Side-chain requirements for a minibinder against ribosome hibernation promoting factor

The site considered here, on the ribosome hibernation promoting factor of Xanthomonadaceae, poses a problem of mixed chemistry. Its helices expose proline, alanine and tyrosine among acidic and basic side chains. A binder has to cover the nonpolar surfaces while leaving the neighbouring polar groups either in water or with a suitable partner.

Target sequence, which may be a single domain of the protein: MQIQTYGHGIEVTPALREYVENKLERLGRHVERPFEVRVQLSLDKPHHKAEATLVPAGGKAMHADATGVDMYAAIDLLVDKLDRQLLKQHKKQTDHHRGANPARDGSFG

Starting minibinder, 94 residues: ESLVERAAREFREKYPNIPEDEFIILVAIRASREIESEREKRIMRRLMRLAQRDIEAFYRELERAAEREGEIFREFLRAARELRREAEARRRAQ

Predicted structure:
């Protein structure tokens, strides 16, 4: 997994870069390789903005953005959104037999 | 030497002139990998925000966490204090 972090109007400090990479590394354990993640950090006055594009090899790109009271909060929300999108995509790709009716039987008891 | 203290030493070598607040955030990120408790995660995020705004308040709150919460905060406190001692020693040698 490759992660590229860019700033627009702000400096991407070592701490910000490490935070982005650490949070996104956990997503990479749920996603098949290879893919690239490009993250842009910027100010969206008076808030901080983080946005990302995941580009899997041979697949469709995914995009999300988030804002927060500080950049770390924005990154947390961004990662949350990406995680939710990836879970949705994984369910569609792996849910071959979802038509079975497991939930209806739970009412017998 | 704890994993947090080892990571702190590695960060000091990689970034020899890093500002104290940036160093503290790097160490907090590595310490957070050891945390599974949501309570401790919230405390760590608050500490990271304090480090950016008021380093003295950060130390006060970290000292409280080291007394009241898990061992990870004691490891973090030791790492942060080690940086301060080394920075002071460098200034005296200059």
């Amino acid at each position: 997994m490759q992660i590229q972090t860019y700033g627009h109007g702000i400096e991407v400090t070592p701490a910000l870069r490490e935070y982005v990479e650490n949070k996104l590394e956990r997503l990479g354990r749920h996603v098949e390789r290879p893919f690239e993640v490009r993250v842009q950090l910027s100010l969206d006055k008076p808030h901080h903005k983080a946005e990302a594009t995941l580009v899997p090899a041979g697949g469709k790109a995914m995009h999300a953005d988030a804002t927060g009271v500080d950049m770390y909060a924005a990154i947390d929300l961004l990662v949350d959104k990406l995680d939710r999108q990836l879970l949705k995509q994984h369910k569609k790709q792996t849910d071959h037999h979802r038509g079975a009716n497991p939930a209806r039987d739970g009412s017998f008891g | 030497e704890s994993l947090v203290e080892r990571a702190a030493r590695e960060f000091r070598e990689k970034y020899p002139n890093i500002p104290e607040d940036e160093f503290i955030i790097l160490v907090a990120i590595r310490a957070s990998r050891e945390i599974e408790s949501e309570r401790e995660k919230r405390i760590m995020r608050r500490l990271m925000r304090l480090a950016q705004r008021d380093i003295e308040a950060f130390y006060r709150e970290l000292e409280r966490a080291a007394e009241r919460e898990g061992e990870i905060f004691r490891e973090f406190l030791r790492a942060a204090r080690e940086l301060r001692r080394e920075a002071e020693a460098r200034r005296r040698a200059q």

All structures and outcomes described here are computed predictions, and none comes from an experiment. In the starting model, E22, I25, L26 and I29 on binder helix 2 lie across the target's T13, P14, A15, E18, Y19, N22 and Y72. From binder helix 3, M48 meets target Y19 and Q52 meets target Y72. Every change is made to the binder, and each variant is compared with its parent, the best design up to that point.

1. With D21->S + Q52->V, predicted affinity rises. Binder position 21, on helix 2, has no stable contact with the target before or after. On helix 3, valine keeps the glutamine's contact with target Y72 and also rests against target D70. Elsewhere, binder E22 gains a hydrogen bond to target Y72, and binder R49 forms a salt bridge with target D76. A compact nonpolar group plausibly suits the tyrosine ring better than a flexible amide, although the changes are not tested separately. Both are carried forward.

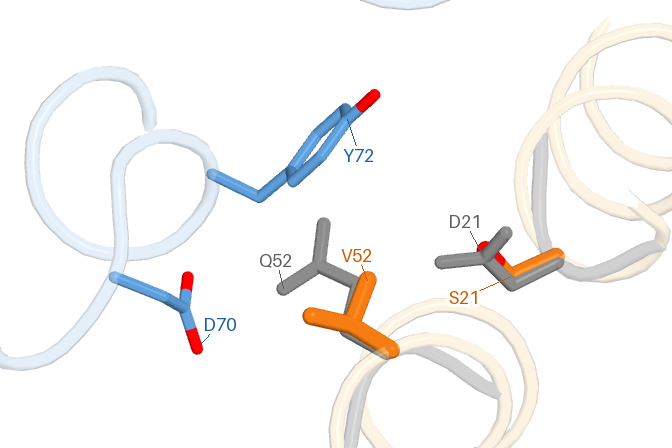
Q52->V and D21->S with target D70 and Y72, the old binder laid onto the new pose; old side chains are gray, new ones orange and target residues blue. These views use one predicted model apiece and draw its polar contacts as dashes; the text goes by what most predictions agree on, which may be fewer bonds.

2. R53->I lowers predicted affinity. The arginine, on helix 3, only grazes target V69 and D70, and isoleucine makes no lasting contact, while binder I18 comes to lie against target P14. Such marginal contacts hardly explain the result. A positive charge near target D70 may help at a distance, or a branched hydrophobic residue may be a poor fit at this helical position. The parent is retained.

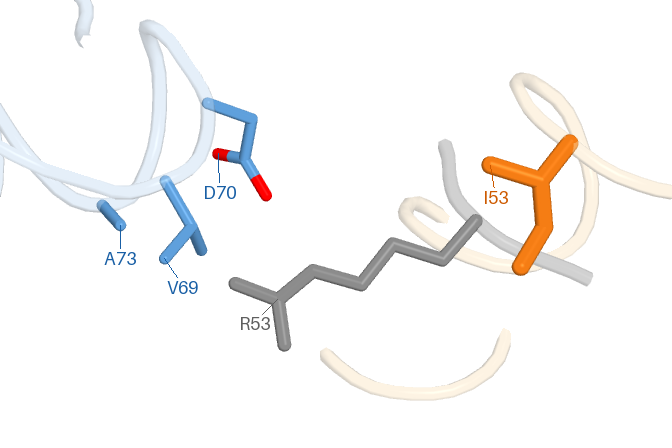
R53->I beside target V69, D70 and A73.

3. Predicted affinity is lower for L26->I + R53->K. On helix 2, leucine spans target P14, A15 and E18, whereas isoleucine, which branches closer to the backbone, no longer reaches E18. Lysine preserves the charge at binder position 53 but gives up the arginine's faint contacts, and the hydrogen bond from binder E22 to target Y72 also disappears. Either change could be responsible, conservative as both appear, and neither is kept.

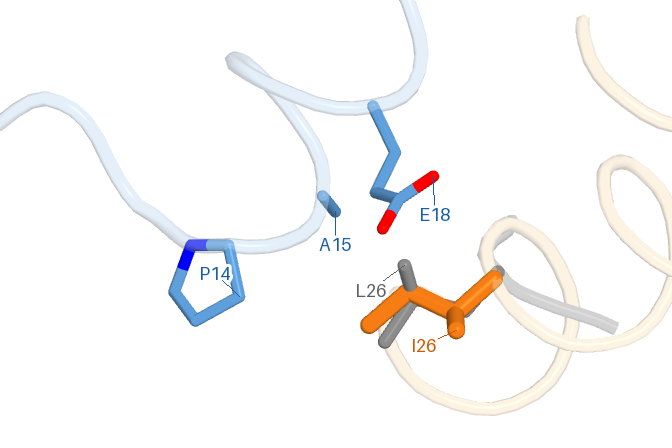
L26->I against target P14, A15 and E18.

4. L26->F + I29->A + R53->E makes predicted affinity fall sharply. The variant cannot be placed reliably on the target, so its new contacts are unknown. In the parent, L26 and I29 together cover target P14, A15, E18, Y19 and N22. Enlarging one and truncating the other may spoil that fit, and the glutamate would bring a negative charge near target D70. These effects cannot be separated, and the parent stands.

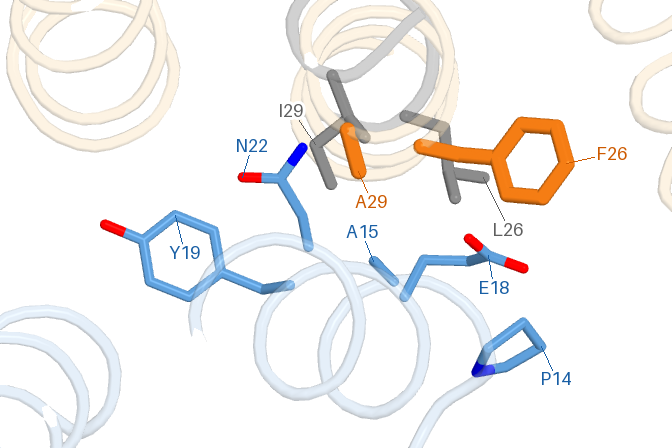
I29->A and L26->F with target P14, A15, E18, Y19 and N22.

5. For E22->R + R33->M, predicted affinity is far lower, and the model settles on no dependable arrangement. The parent's E22 hydrogen-bonds to target T13 and Y72 and lies against target T13 and A15. Binder R33, further along helix 2, has no steady partner in this parent. A carboxylate readily accepts hydrogen bonds from hydroxyl groups, whereas arginine is a longer donor of opposite charge. Position 22 is therefore the likelier source of the loss, though this variant does not isolate it. Both changes are dropped.

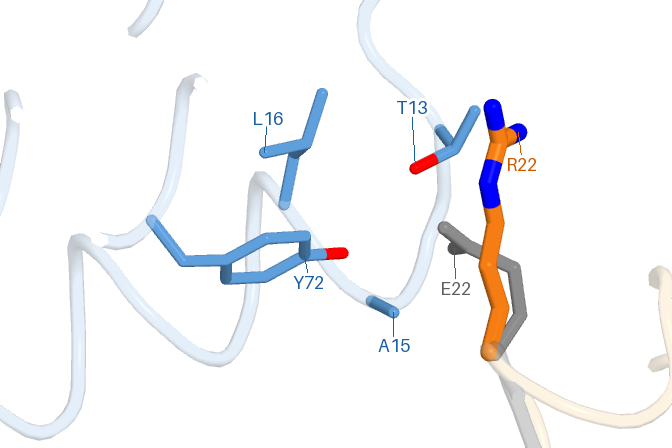
E22->R, with the variant laid onto the earlier design's pose, near target T13, A15, L16 and Y72.

6. The single change I29->Y causes a large fall in predicted affinity. Isoleucine sits against target E18, Y19 and N22, and with tyrosine the binding geometry becomes uncertain. The probable reason is steric: the space between binder helix 2 and the target helix accommodates an aliphatic side chain but may not admit a long, rigid phenol. Isoleucine stays.

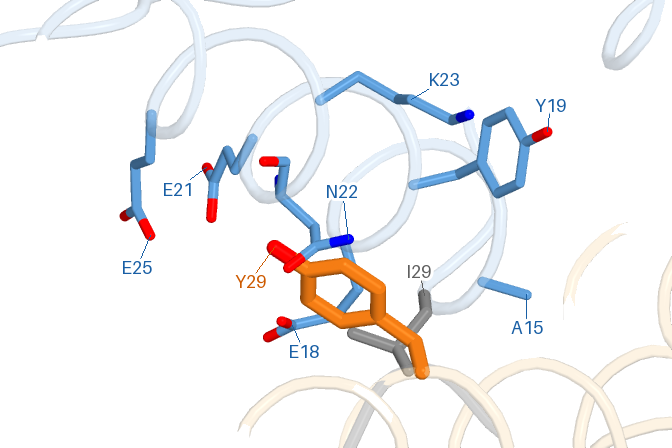
I29->Y, with the variant laid onto the earlier design's pose, among target residues including E18, Y19, N22 and K23.

7. Predicted affinity falls steeply with Y15->M + E22->Q. No trustworthy complex is obtained, so only the parent's contacts offer guidance. There, Y15 reaches from a binder loop to target P14, and aromatic rings generally pair well with proline. Methionine removes the ring, while glutamine keeps the shape of binder E22 but should accept hydrogen bonds from target T13 and Y72 less strongly. Either loss may matter, and the variant is discarded.

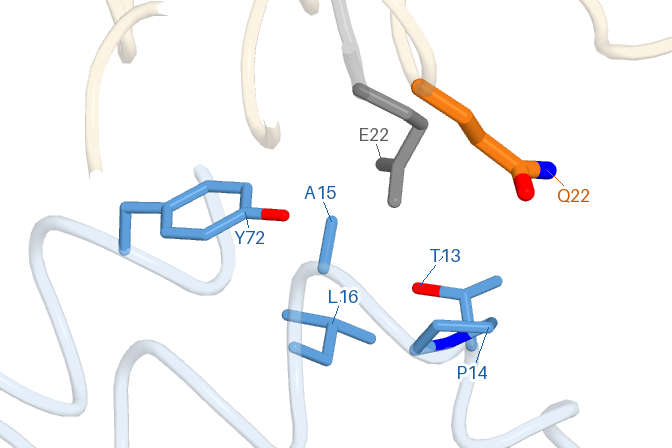
E22->Q with target T13, P14, A15, L16 and Y72.

8. E22->Y + L26->V + V52->N gives much lower predicted affinity, with the binder's placement unresolved. Tyrosine replaces the carboxylate that engages target T13 and Y72, valine shortens the side chain covering target P14, A15 and E18, and asparagine puts a polar amide where valine meets target D70 and Y72. Each is a plausible liability, and none can be singled out. The parent is unchanged.

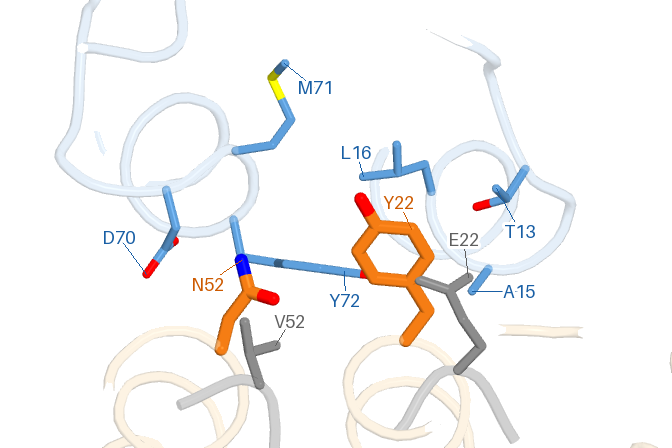
E22->Y and V52->N with target T13, A15, L16, D70, M71 and Y72.

9. With R45->H, predicted affinity rises sharply. The arginine on helix 3 holds its positive charge close to that of target K23. Histidine instead hydrogen-bonds to target Y19, K23 and D76. Its imidazole is shorter, mostly neutral and able both to donate and to accept, so it probably relieves the repulsion while satisfying this mixed polar cluster. Binder R33 also gains a salt bridge with target E18, and binder R49 settles against target D76. This variant becomes the parent.

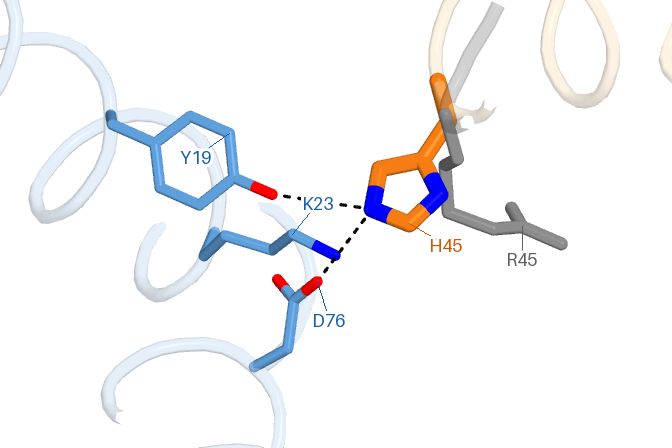
R45->H with target Y19, K23 and D76.

10. A79->V leaves predicted affinity essentially unchanged. The position lies on binder helix 5, and neither side chain engages the target, which is consistent with a small increase in bulk having little effect. The change is not adopted.

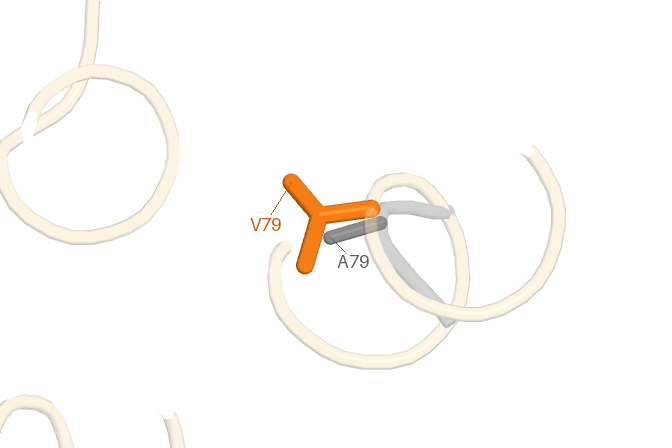
A79->V, with no target residue close enough to be drawn.

11. Predicted affinity is far lower with Y15->W + E22->Q + L26->V. Tryptophan maintains the loop's contact with target P14. Glutamine still lies against target T13 and A15 but lacks the hydrogen bonds to target T13 and Y72, and valine touches only target A15, abandoning P14 and E18. New contacts from binder F11 to target P14 and from binder R30 to target E18, including a salt bridge, do not compensate. The lost bonds and reduced coverage suggest that charge at 22 and reach at 26 matter, although their shares are unknown. None of the changes is kept.

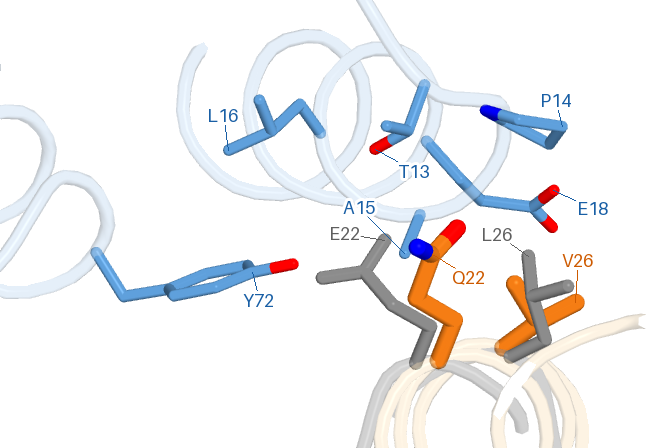
E22->Q and L26->V with target T13, P14, A15, L16, E18 and Y72.

12. R33->K + M48->A + A87->L yields higher predicted affinity. Lysine gives up the salt bridge with target E18, and position 87, on binder helix 5, stays clear of the target. On helix 3, methionine lies against target Y19, whereas alanine meets F108 in the target's C-terminal loop. Binder A28, I29 and S32 also close around this phenylalanine, while binder R49 loses its close packing with target D76. Removing the methionine's bulk appears to open a pocket between helices 2 and 3 for the aromatic ring, but that change is not tested alone. All three pass into the new parent.

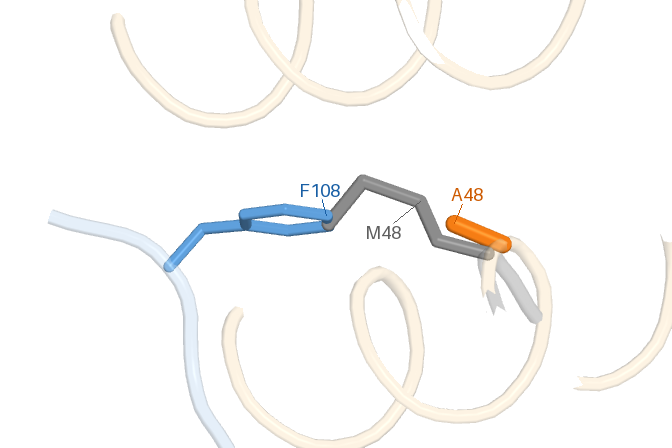
M48->A beside target F108, with the old binder laid onto the new pose.

13. Under the reversion H45->R, predicted affinity falls. In this parent, histidine hydrogen-bonds to target Y19, K23 and D76 and to the backbone of target G106, and it lies against target G106, S107 and F108. Arginine keeps only the packing with S107 and F108. Binder A28 and M44 lose target F108, and binder R42 loses target D105. In exchange, binder K41 rests on target G109 and binder R49 pairs with target D70. The result supports the inference from variant 9 that this polar cluster prefers a compact hydrogen-bonding ring, and histidine is retained.

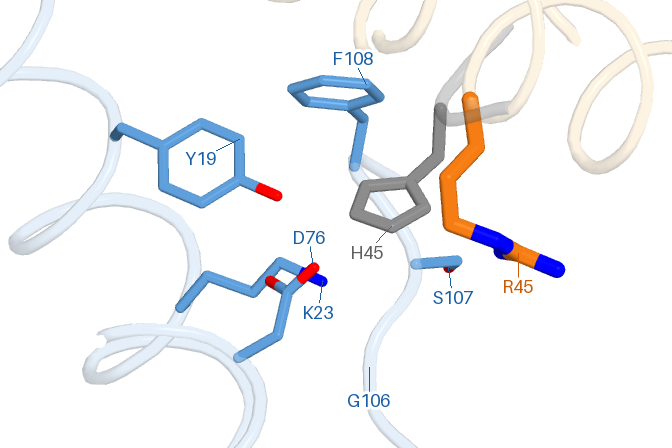
H45->R with target Y19, K23, D76, G106, S107 and F108.

14. The combination E38->Q + K41->R + R53->Y has lower predicted affinity. On helix 3, E38 forms a salt bridge with target R26, while its glutamine replacement merely brushes target P102 and D105. Binder K41 hydrogen-bonds to the backbone of target G109, whereas arginine ends up beside the like charge of target R26. Position 53 remains at the fringe of target D70. Binder R49 gains a salt bridge to that aspartate, and binder R42 loses target D105. Trading attraction for repulsion around target R26 is a reasonable explanation, though no change is isolated. The parent stands.

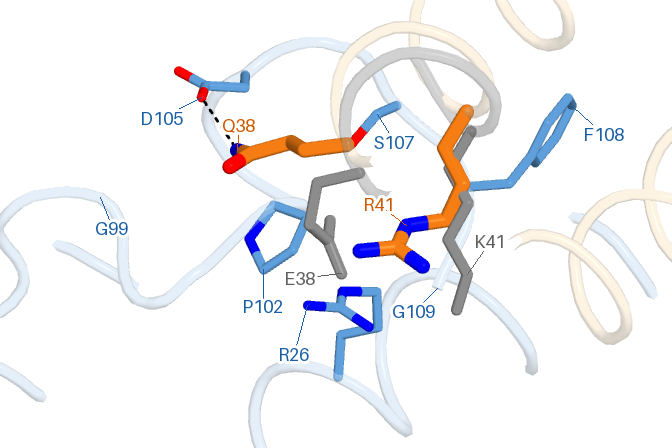
K41->R and E38->Q with target residues including R26, P102, D105 and G109.

15. Predicted affinity falls with K41->F. Phenylalanine cannot offer the lysine's hydrogen bond to the backbone of target G109 and leans on target R26 instead. Binder A28, I29 and S32 all lose contact with target F108. A bulky ring here seems to disturb the seating of the target's terminal loop, so lysine is kept.

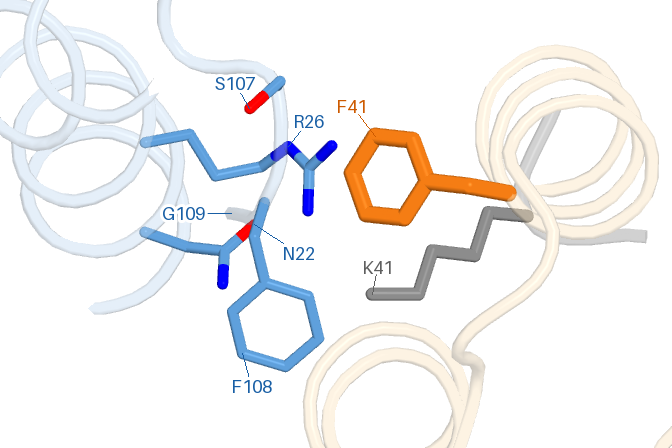
K41->F with target N22, R26, S107, F108 and G109.

16. After S32->T, predicted affinity is about the same. Serine, on helix 2, borders target F108, whereas threonine has no persistent contact. Binder A28 also loses target F108, binder R42 loses target D105, and binder K41 no longer hydrogen-bonds to target G109. The contacts do not explain the neutral outcome. They may be individually dispensable, which cautions against attributing variants 14 and 15 to the lysine's hydrogen bond alone. The parent is retained.

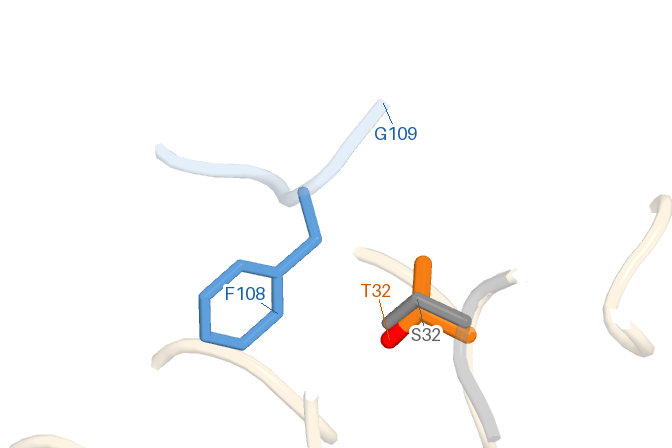
S32->T near target F108 and G109.

The best design overall is variant 12, which carries D21->S + R33->K + R45->H + M48->A + Q52->V + A87->L. Its predicted affinity is far higher than that of the starting design, and its interface is modelled with confidence.

Final sequence: ESLVERAAREFREKYPNIPESEFIILVAIRASKEIESEREKRIMHRLARLAVRDIEAFYRELERAAEREGEIFREFLRAARELRRELEARRRAQ

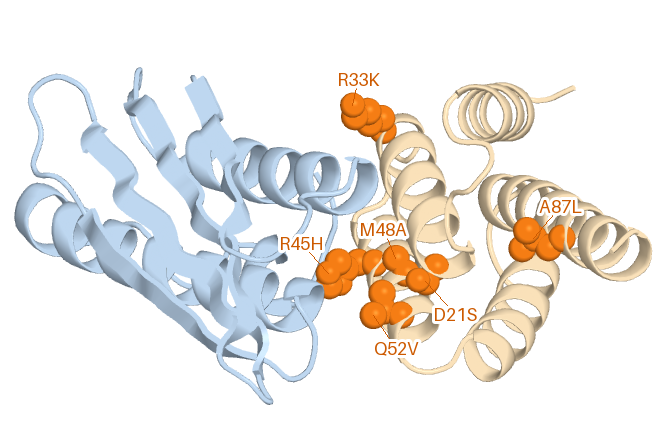
The whole final complex, with the target pale blue, the binder pale orange and the side chains that differ from the start as orange spheres.

On binder helix 2, the predictions favor a glutamate at 22 to accept hydrogen bonds from target T13 and Y72, followed by the aliphatic I25, L26 and I29 along the target helix from P14 to N22. Binder Y15 adds an aromatic contact with target P14. Tyrosine at 29 is strongly disfavored. Every variant that alters 22 or 26 also has lower predicted affinity, though always in company with other changes.

On helix 3, the clearest preference is for histidine at 45, facing target Y19, K23 and D76. Combined changes also support a small residue at 48, leaving room for target F108, and a compact nonpolar one at 52 against target Y72. Around these, the favored design pairs binder E38 with target R26 and binder R49 with target D76, and it keeps lysine at 41 and arginine at 53. The predictions argue against placing arginine next to target K23 or, less certainly, target R26, and against exchanging the basic residues at binder positions 41 and 53 for hydrophobic ones.